The starting design was a 63-residue minibinder that rested mainly by one loop and its third helix on a Ricin B lectin domain-containing protein from Rhizoctonia solani.

Target sequence: MSLKPGIYELQNVENQQWAGVGGVPAMDPPPPVNLKGVPDIMKANFRFVHQVGDYYHILIPGMDKSEIRSQDDTVKVIPFSSRQTWIVKSVEKDSYYIKDPESGGYWTLVESTDPWGTQIRLEPTTRSLSQVWKFSISLGPVVQISDA

Starting binder sequence: MTEIEKRRKRAEELLKEYDKDPEAAVPKIIEFLDGFVVPNITEENAPLKAKYIYEVLEKLEKQ

Co-folded model of the target and the binder:
């Protein structure tokens, strides 16, 4: 099933953390920052723009001058960079892998004791739920308060 | 006092102000959050985001 283009919130299936950029001190000029696993209140919105086949551009609304890119086997939000294409592969309804077509690595949320959250790393397929992301249609900037 | 400690104490102060007078505290909380990379800030979610930042700063201070 191809992902319908739109704005989504991404939740890791293994540990229920969300994809986000959250919490590090802001700097001027802004440095590259890691995309990471965060709690619900800190999740980001991701715009998926269909290109061809299973290929997409991925943008963060509100961070228009930054691009989501692979770097050093991690996923980073890099200011003033060129746009990267990603492969979005269906696992089941509303669940997908996200793959870097160049390295072949999958967005993988790994456990970490880092208080700012864990990095999303690009790893070979492991059939682990840590590489599976549940896509939910975003309700915009309105906070969804969740007890679950 | 370290920068982490300063920021933690500021967050704590603002959260206490929020408990007493939310309308007065929210603009200050948003200003505080602008010092961090925090997406999608609204008046309604700002105190919750600040609480998260406070908790992370507290953990970092204990390292």
């Amino acid at each position: 099933m191809s992902l319908k283009p739109g704005i989504y919130e991404l939740q890791n299936v293994e540990n229920q953390q969300w994809a986000g950029v959250g919490g590090v001190p802001a700097m001027d000029p802004p440095p590259p920052v890691n995309l990471k696993g965060v709690p619900d209140i800190m999740k980001a919105n991701f715009r998926f723009v269909h290109q061809v086949g299973d290929y997409y551009h991925i943008l963060i609304p509100g961070m228009d001058k930054s691009e989501i890119r692979s770097q050093d086997d991690t996923v980073k939000v890099i200011p003033f960079s060129s746009r990267q294409t990603w492969i979005v592969k269906s696992v089941e309804k509303d669940s997908y892998y996200i793959k870097d077509p160049e390295s072949g690595g999958y967005w993988t949320l790994v456990e970490s004791t880092d208080p700012w959250g864990t990095q999303i790393r690009l790893e070979p397929t492991t059939r682990s739920l840590s590489q599976v992301w549940k896509f939910s249609i975003s309700l915009g900037p309105v906070v969804q308060i969740s007890d679950a | 006092m370290t920068e982490i400690e300063k920021r933690r104490k500021r967050a704590e102060e603002l959260l206490k102000e929020y408990d007493k007078d939310p309308e007065a505290a929210v603009p200050k909380i948003i200003e505080f959050l602008d010092g961090f990379v925090v997406p999608n800030i609204t008046e309604e979610n700002a105190p919750l985001k600040a609480k998260y930042i406070y908790e992370v700063l507290e953990k970092l201070e204990k390292q």

All structures were model-generated, and all binding effects were predicted from them rather than measured. In the binder's loop, Phe36 and Val37 lay along the target stretch from Val21 to Ala26, and Val38 met target Met42. Along helix 3, binder Leu48, Lys49 and Tyr52 covered target Pro39, Ile41 and Met42, while binder Ile53, Val56, Leu57 and Leu60 gathered around target Trp116.

Trial 1 combined V38Y and Y52W, and the prediction was, in short, far worse. Binder Tyr38 kept target Met42, reached Gly22 and Gly23, and hydrogen-bonded to the Gly23 backbone, while binder Trp52 added target Gly22 and Trp116. However, binder Val37 lost target Val21 and binder Ile53 lost target Gly23, suggesting that the larger rings displaced their neighbours. The starting design remained the reference, the best design so far.

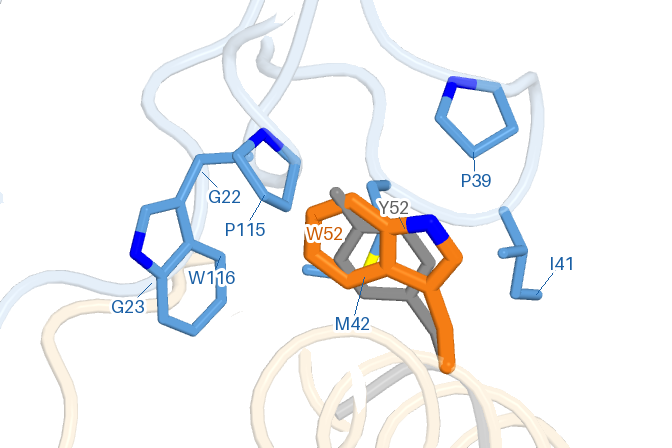
Y52W near target Pro39, Met42 and Trp116, with the old side chain gray, the new one orange and target residues blue. Throughout, dashed lines are the polar contacts of just the one model drawn; the text goes by what most predictions agree on, which may be fewer bonds.

In trial 2, the modelled interface for L48V with Y52N was much poorer than that of the reference. Binder Val48 still touched target Ile41, and binder Asn52 met target Ile41 and Met42 but no longer Pro39. A small polar amide probably covered this nonpolar patch less well than a ring, although neither swap was tested alone.

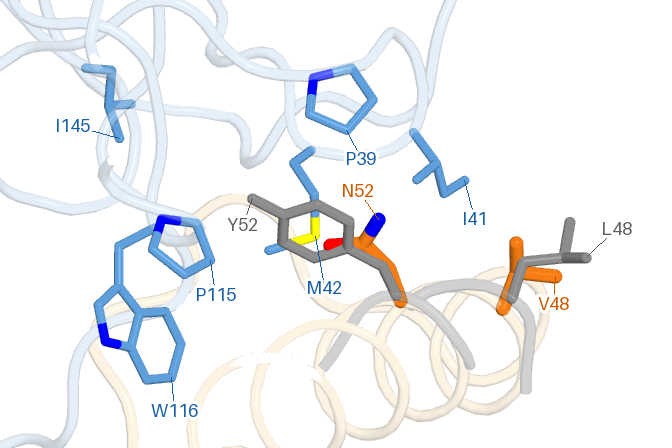
Y52N and L48V beside target Pro39, Ile41 and Met42.

When trial 3 put F36Y and I53V into the binder, predicted affinity rose. Binder Tyr36 retained the phenylalanine's contacts with target Gly23, Val24, Pro25 and Trp116. The shorter Val53 gave up target Gly23 but stayed on Trp116, which binder Tyr52 now also reached. The helix may have settled more comfortably around the indole. Both swaps were carried into the new reference.

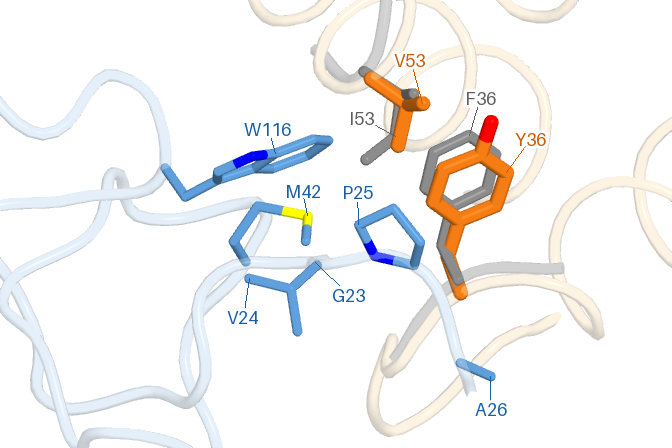
F36Y and I53V with target Gly23, Val24, Pro25 and Trp116.

In the D34S and G35Y variant of trial 4, predicted recognition of the target was far poorer than in the reference. Binder position 34 only grazed target Ala26 in either form. Tyr35 kept the backbone hydrogen bond to target Ala26 and added Pro25. Despite other new contacts, binder Val37 lost its backbone bond to target Gly23 and binder Leu57 left target Trp116, so replacing the glycine may have strained the adjoining loop.

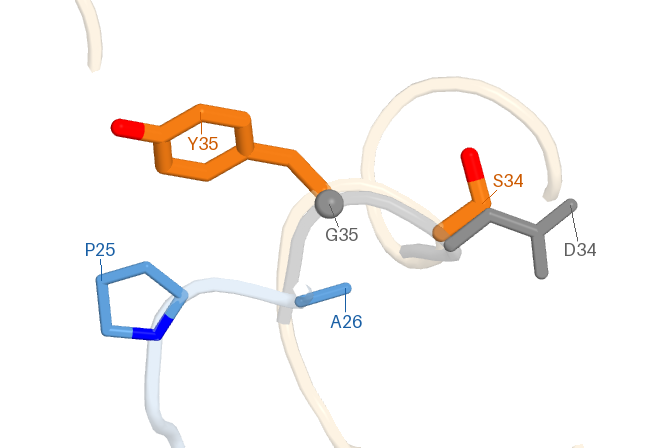
G35Y and D34S near target Pro25 and Ala26.

For V37S with Y52F, in trial 5, the computed verdict was much worse. Binder Val37 had nestled against target Val21, Val24 and Ala26 and made backbone hydrogen bonds to Gly23 and Val24, whereas serine merely brushed this loop. Binder Phe52 preserved the ring's packing but lost the hydrogen bond to the target Trp116 backbone. Either loss could have contributed.

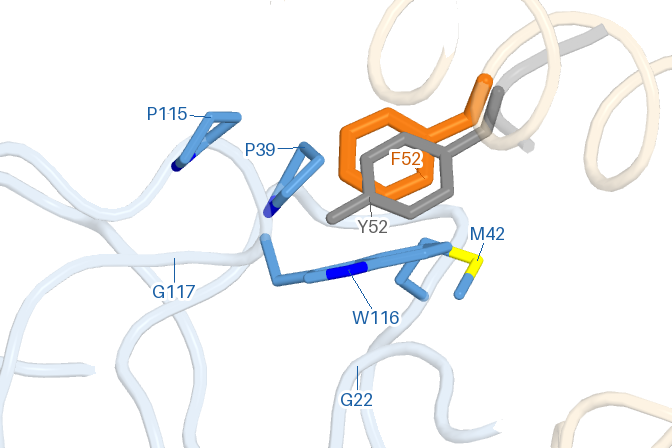
Y52F among target Pro39, Met42 and Trp116.

In trial 6, the interface for Y52R was predicted to be better than that of the reference. Binder Arg52 still lay against target Pro39 and Met42, but exchanged the tyrosine's contacts with target Trp116 for a hydrogen bond to the Pro115 backbone. Arginine plausibly suited the site because its aliphatic stem can cover nonpolar groups while its tip reaches a carbonyl. The swap joined the reference.

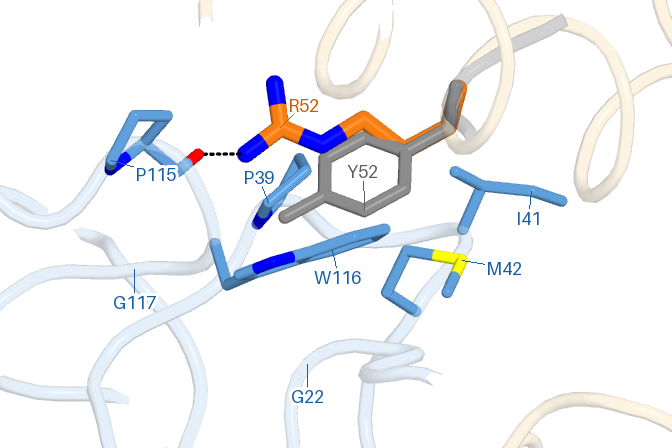
Y52R with target Pro39, Met42, Pro115 and Trp116.

With V53A in the binder, in trial 7, expected affinity fell sharply. Binder Val53 had rested on target Trp116, and the alanine variant could not be placed reliably on the target. A methyl group may have been too short to support the indole, but there were no contacts to check this against.

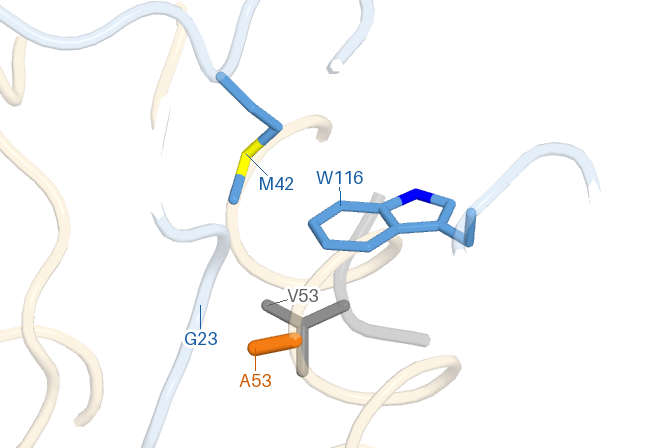
V53A near target Gly23, Met42 and Trp116.

In trial 8, the V53Y and L57F variant was predicted to recognise the target far less well than the reference. Both new rings touched target Trp116, and Tyr53 extended to target Gly23 and Met42. Meanwhile binder Tyr36 lost target Gly23 and Trp116, and binder Val37 lost target Val21. The added bulk appeared to crowd out the binder's own loop.

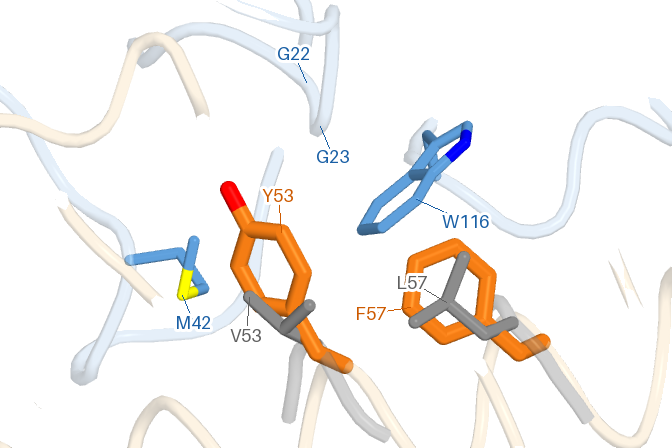
V53Y and L57F beside target Gly23, Met42 and Trp116.

Trial 9 paired R52Y with L60A, and the predicted result was far worse. The restored binder tyrosine contacted target Pro39 and Met42 without the arginine's bond to Pro115. Binder Ala60 still met target Pro115 and Trp116, but binder Tyr36 and Val53 came away from that tryptophan, and Val56 from Pro115. The pair seemed to loosen the hold on this target loop.

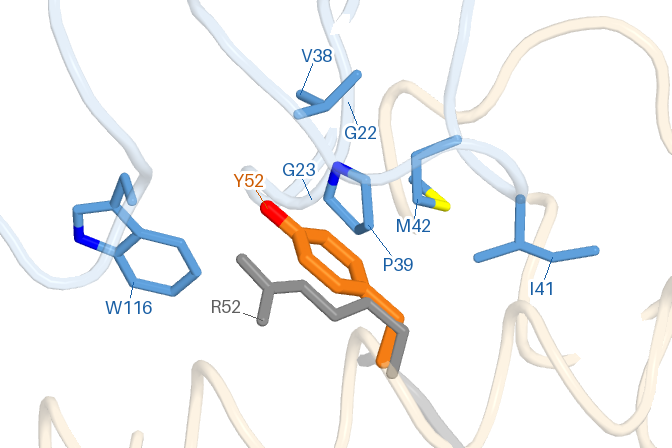
R52Y with target Pro39, Met42 and Trp116.

The computed interface for N45D with V56N, in trial 10, was much weaker than that of the reference. Binder position 45 lost its marginal contact with target Ile41. Binder Asn56 stayed on target Trp116 but left Pro115, hydrogen-bonding to target Lys36 and the Gly22 backbone. The binder shifted, gaining a salt bridge from its Lys59 to target Asp114 while its Tyr36 and Val37 shed contacts. The new polar bonds apparently did not repay the lost packing.

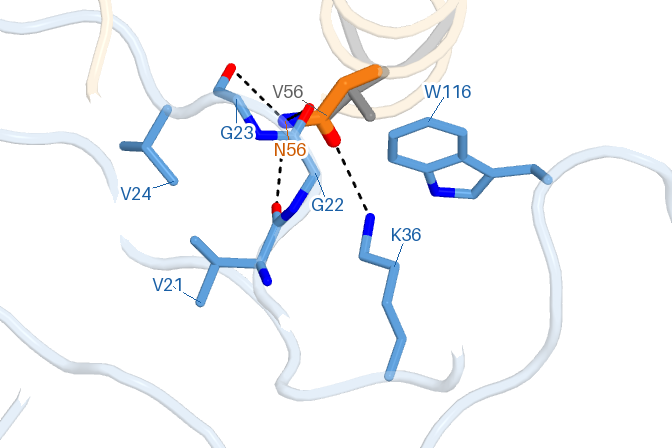
V56N near target Gly22, Lys36 and Trp116, with the old binder laid onto the new pose.

When P39V and L48R entered the binder in trial 11, predicted affinity increased. Binder position 39 kept target Ala44 and traded Val21 for Met63, a reasonable nonpolar partner for valine. Binder Arg48 leaned on target Ile41 as leucine had. These modest changes did not reveal which swap mattered, and both were carried forward in the reference.

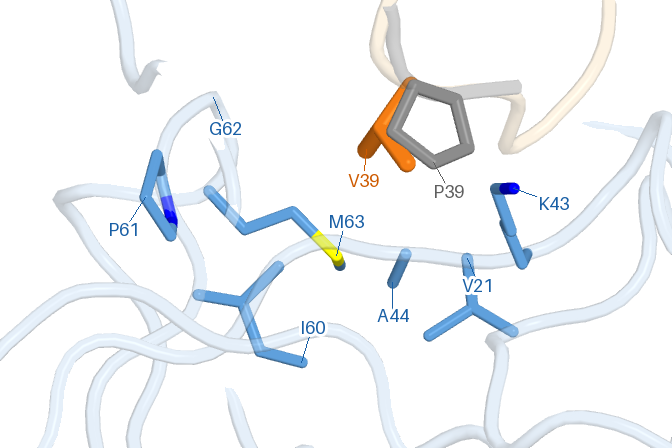
Binder swap P39V beside target Val21, Ala44 and Met63.

In the V53L variant of trial 12, modelled recognition was much poorer than in the reference. Binder Leu53 touched target Gly23 instead of Trp116. Since both side chains are hydrophobic, shape was the likely cause, with the compact, beta-branched valine fitting against the indole where the longer leucine did not.

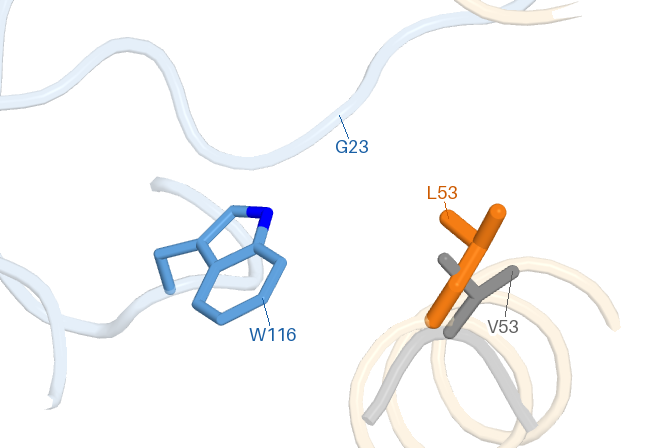
V53L with target Gly23 and Trp116.

Trial 13 introduced N40Y and R52L, which came out far worse in the prediction. Binder Asn40 had only skimmed the target around Ala44, whereas binder Arg52 had by now bonded to the backbones of both target Pro115 and Trp116. A leucine side chain cannot make those bonds, but the variant had no dependable placement, leaving the cause unresolved.

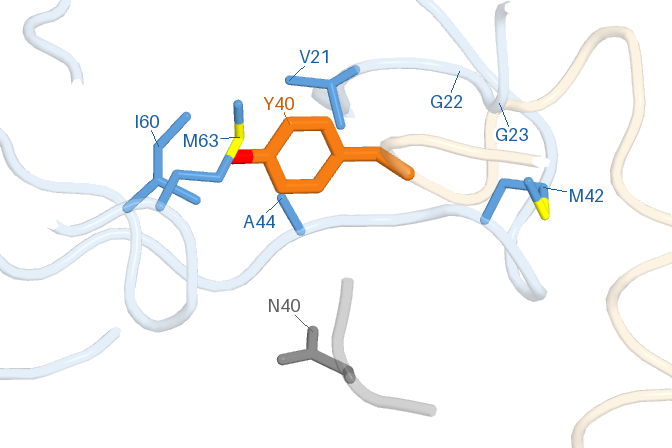
N40Y near target Met42, Ala44 and Met63, with the variant laid onto the earlier design's pose.

In trial 14, the predicted interface for K49I with V53Y fell far below that of the reference. Binder Lys49 had lain across target Ile41 and Met42 and hydrogen-bonded to the Ile41 backbone, while binder Val53 had met target Trp116. The variant's binding position was uncertain, so loss of the lysine's bond and crowding by tyrosine were only possible explanations.

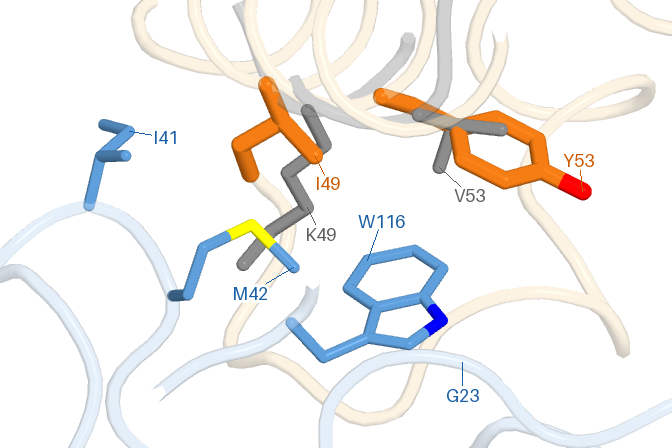
K49I and V53Y near target Ile41, Met42 and Trp116.

Putting R48E into the binder in trial 15 lowered predicted affinity greatly. Unlike the arginine on target Ile41, Glu48 found no lasting partner. The binder moved, and its Lys59 lost target Pro115. Glutamate's shorter nonpolar stem may have covered the isoleucine poorly, and the reversed charge may also have mattered.

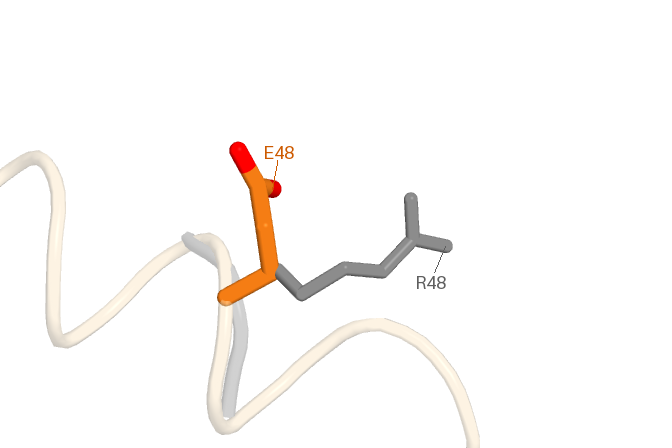
R48E with the old binder laid onto the new pose and no target residue close enough to be drawn.

In the Y36L and L57M variant of trial 16, expected recognition was far poorer than in the reference. Binder Tyr36 had bridged target Gly23, Val24 and Pro25 to Trp116, which binder Leu57 also touched. No trustworthy arrangement emerged for the variant. Removing the bridging ring was a plausible cause, though it could not be separated from the methionine swap.

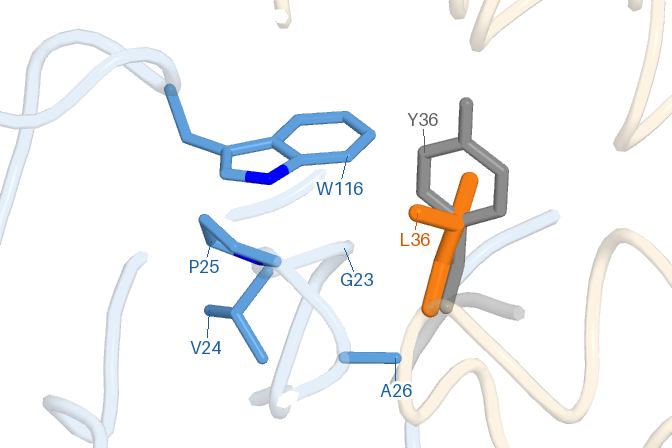
Y36L beside target Gly23, Val24, Pro25 and Trp116.

The best design overall was the reference established in trial 11. It carried F36Y, P39V, L48R, Y52R and I53V, had a confidently modelled interface, and was predicted to bind far better than the starting design.

Final binder sequence: MTEIEKRRKRAEELLKEYDKDPEAAVPKIIEFLDGYVVVNITEENAPRKAKRVYEVLEKLEKQ

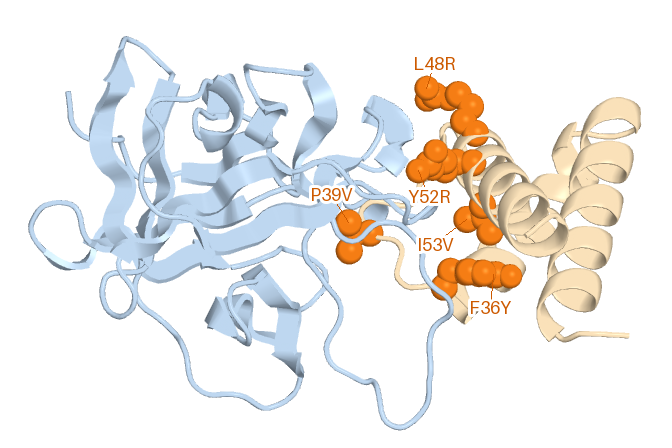
The whole final complex, with the target pale blue, the binder pale orange and side chains that differ from the start as orange spheres.

The predictions favoured a binder loop that followed target Gly23 to Ala26 through backbone hydrogen bonds. In the preferred binder, this stretch had glycine at 35, an aromatic ring at 36 and compact nonpolar side chains at 37 to 39, although all the evidence there came from paired swaps.

On binder helix 3, single swaps gave clearer guidance: arginine over tyrosine at 52, spanning target Met42 and the Pro115 backbone; valine over alanine or leucine at 53, against target Trp116; and arginine over glutamate at 48, on target Ile41. Paired swaps were consistent with keeping binder Lys49 for its hydrogen bond, and aliphatic residues at 56, 57 and 60 around target Trp116. The predictions disfavoured variants with bulky rings at binder positions 35, 38 or 53, or small polar residues at 37, 52 or 56. New contacts were generally a poor exchange when they cost the packing of binder residues 36 and 37 or the enclosure of target Trp116.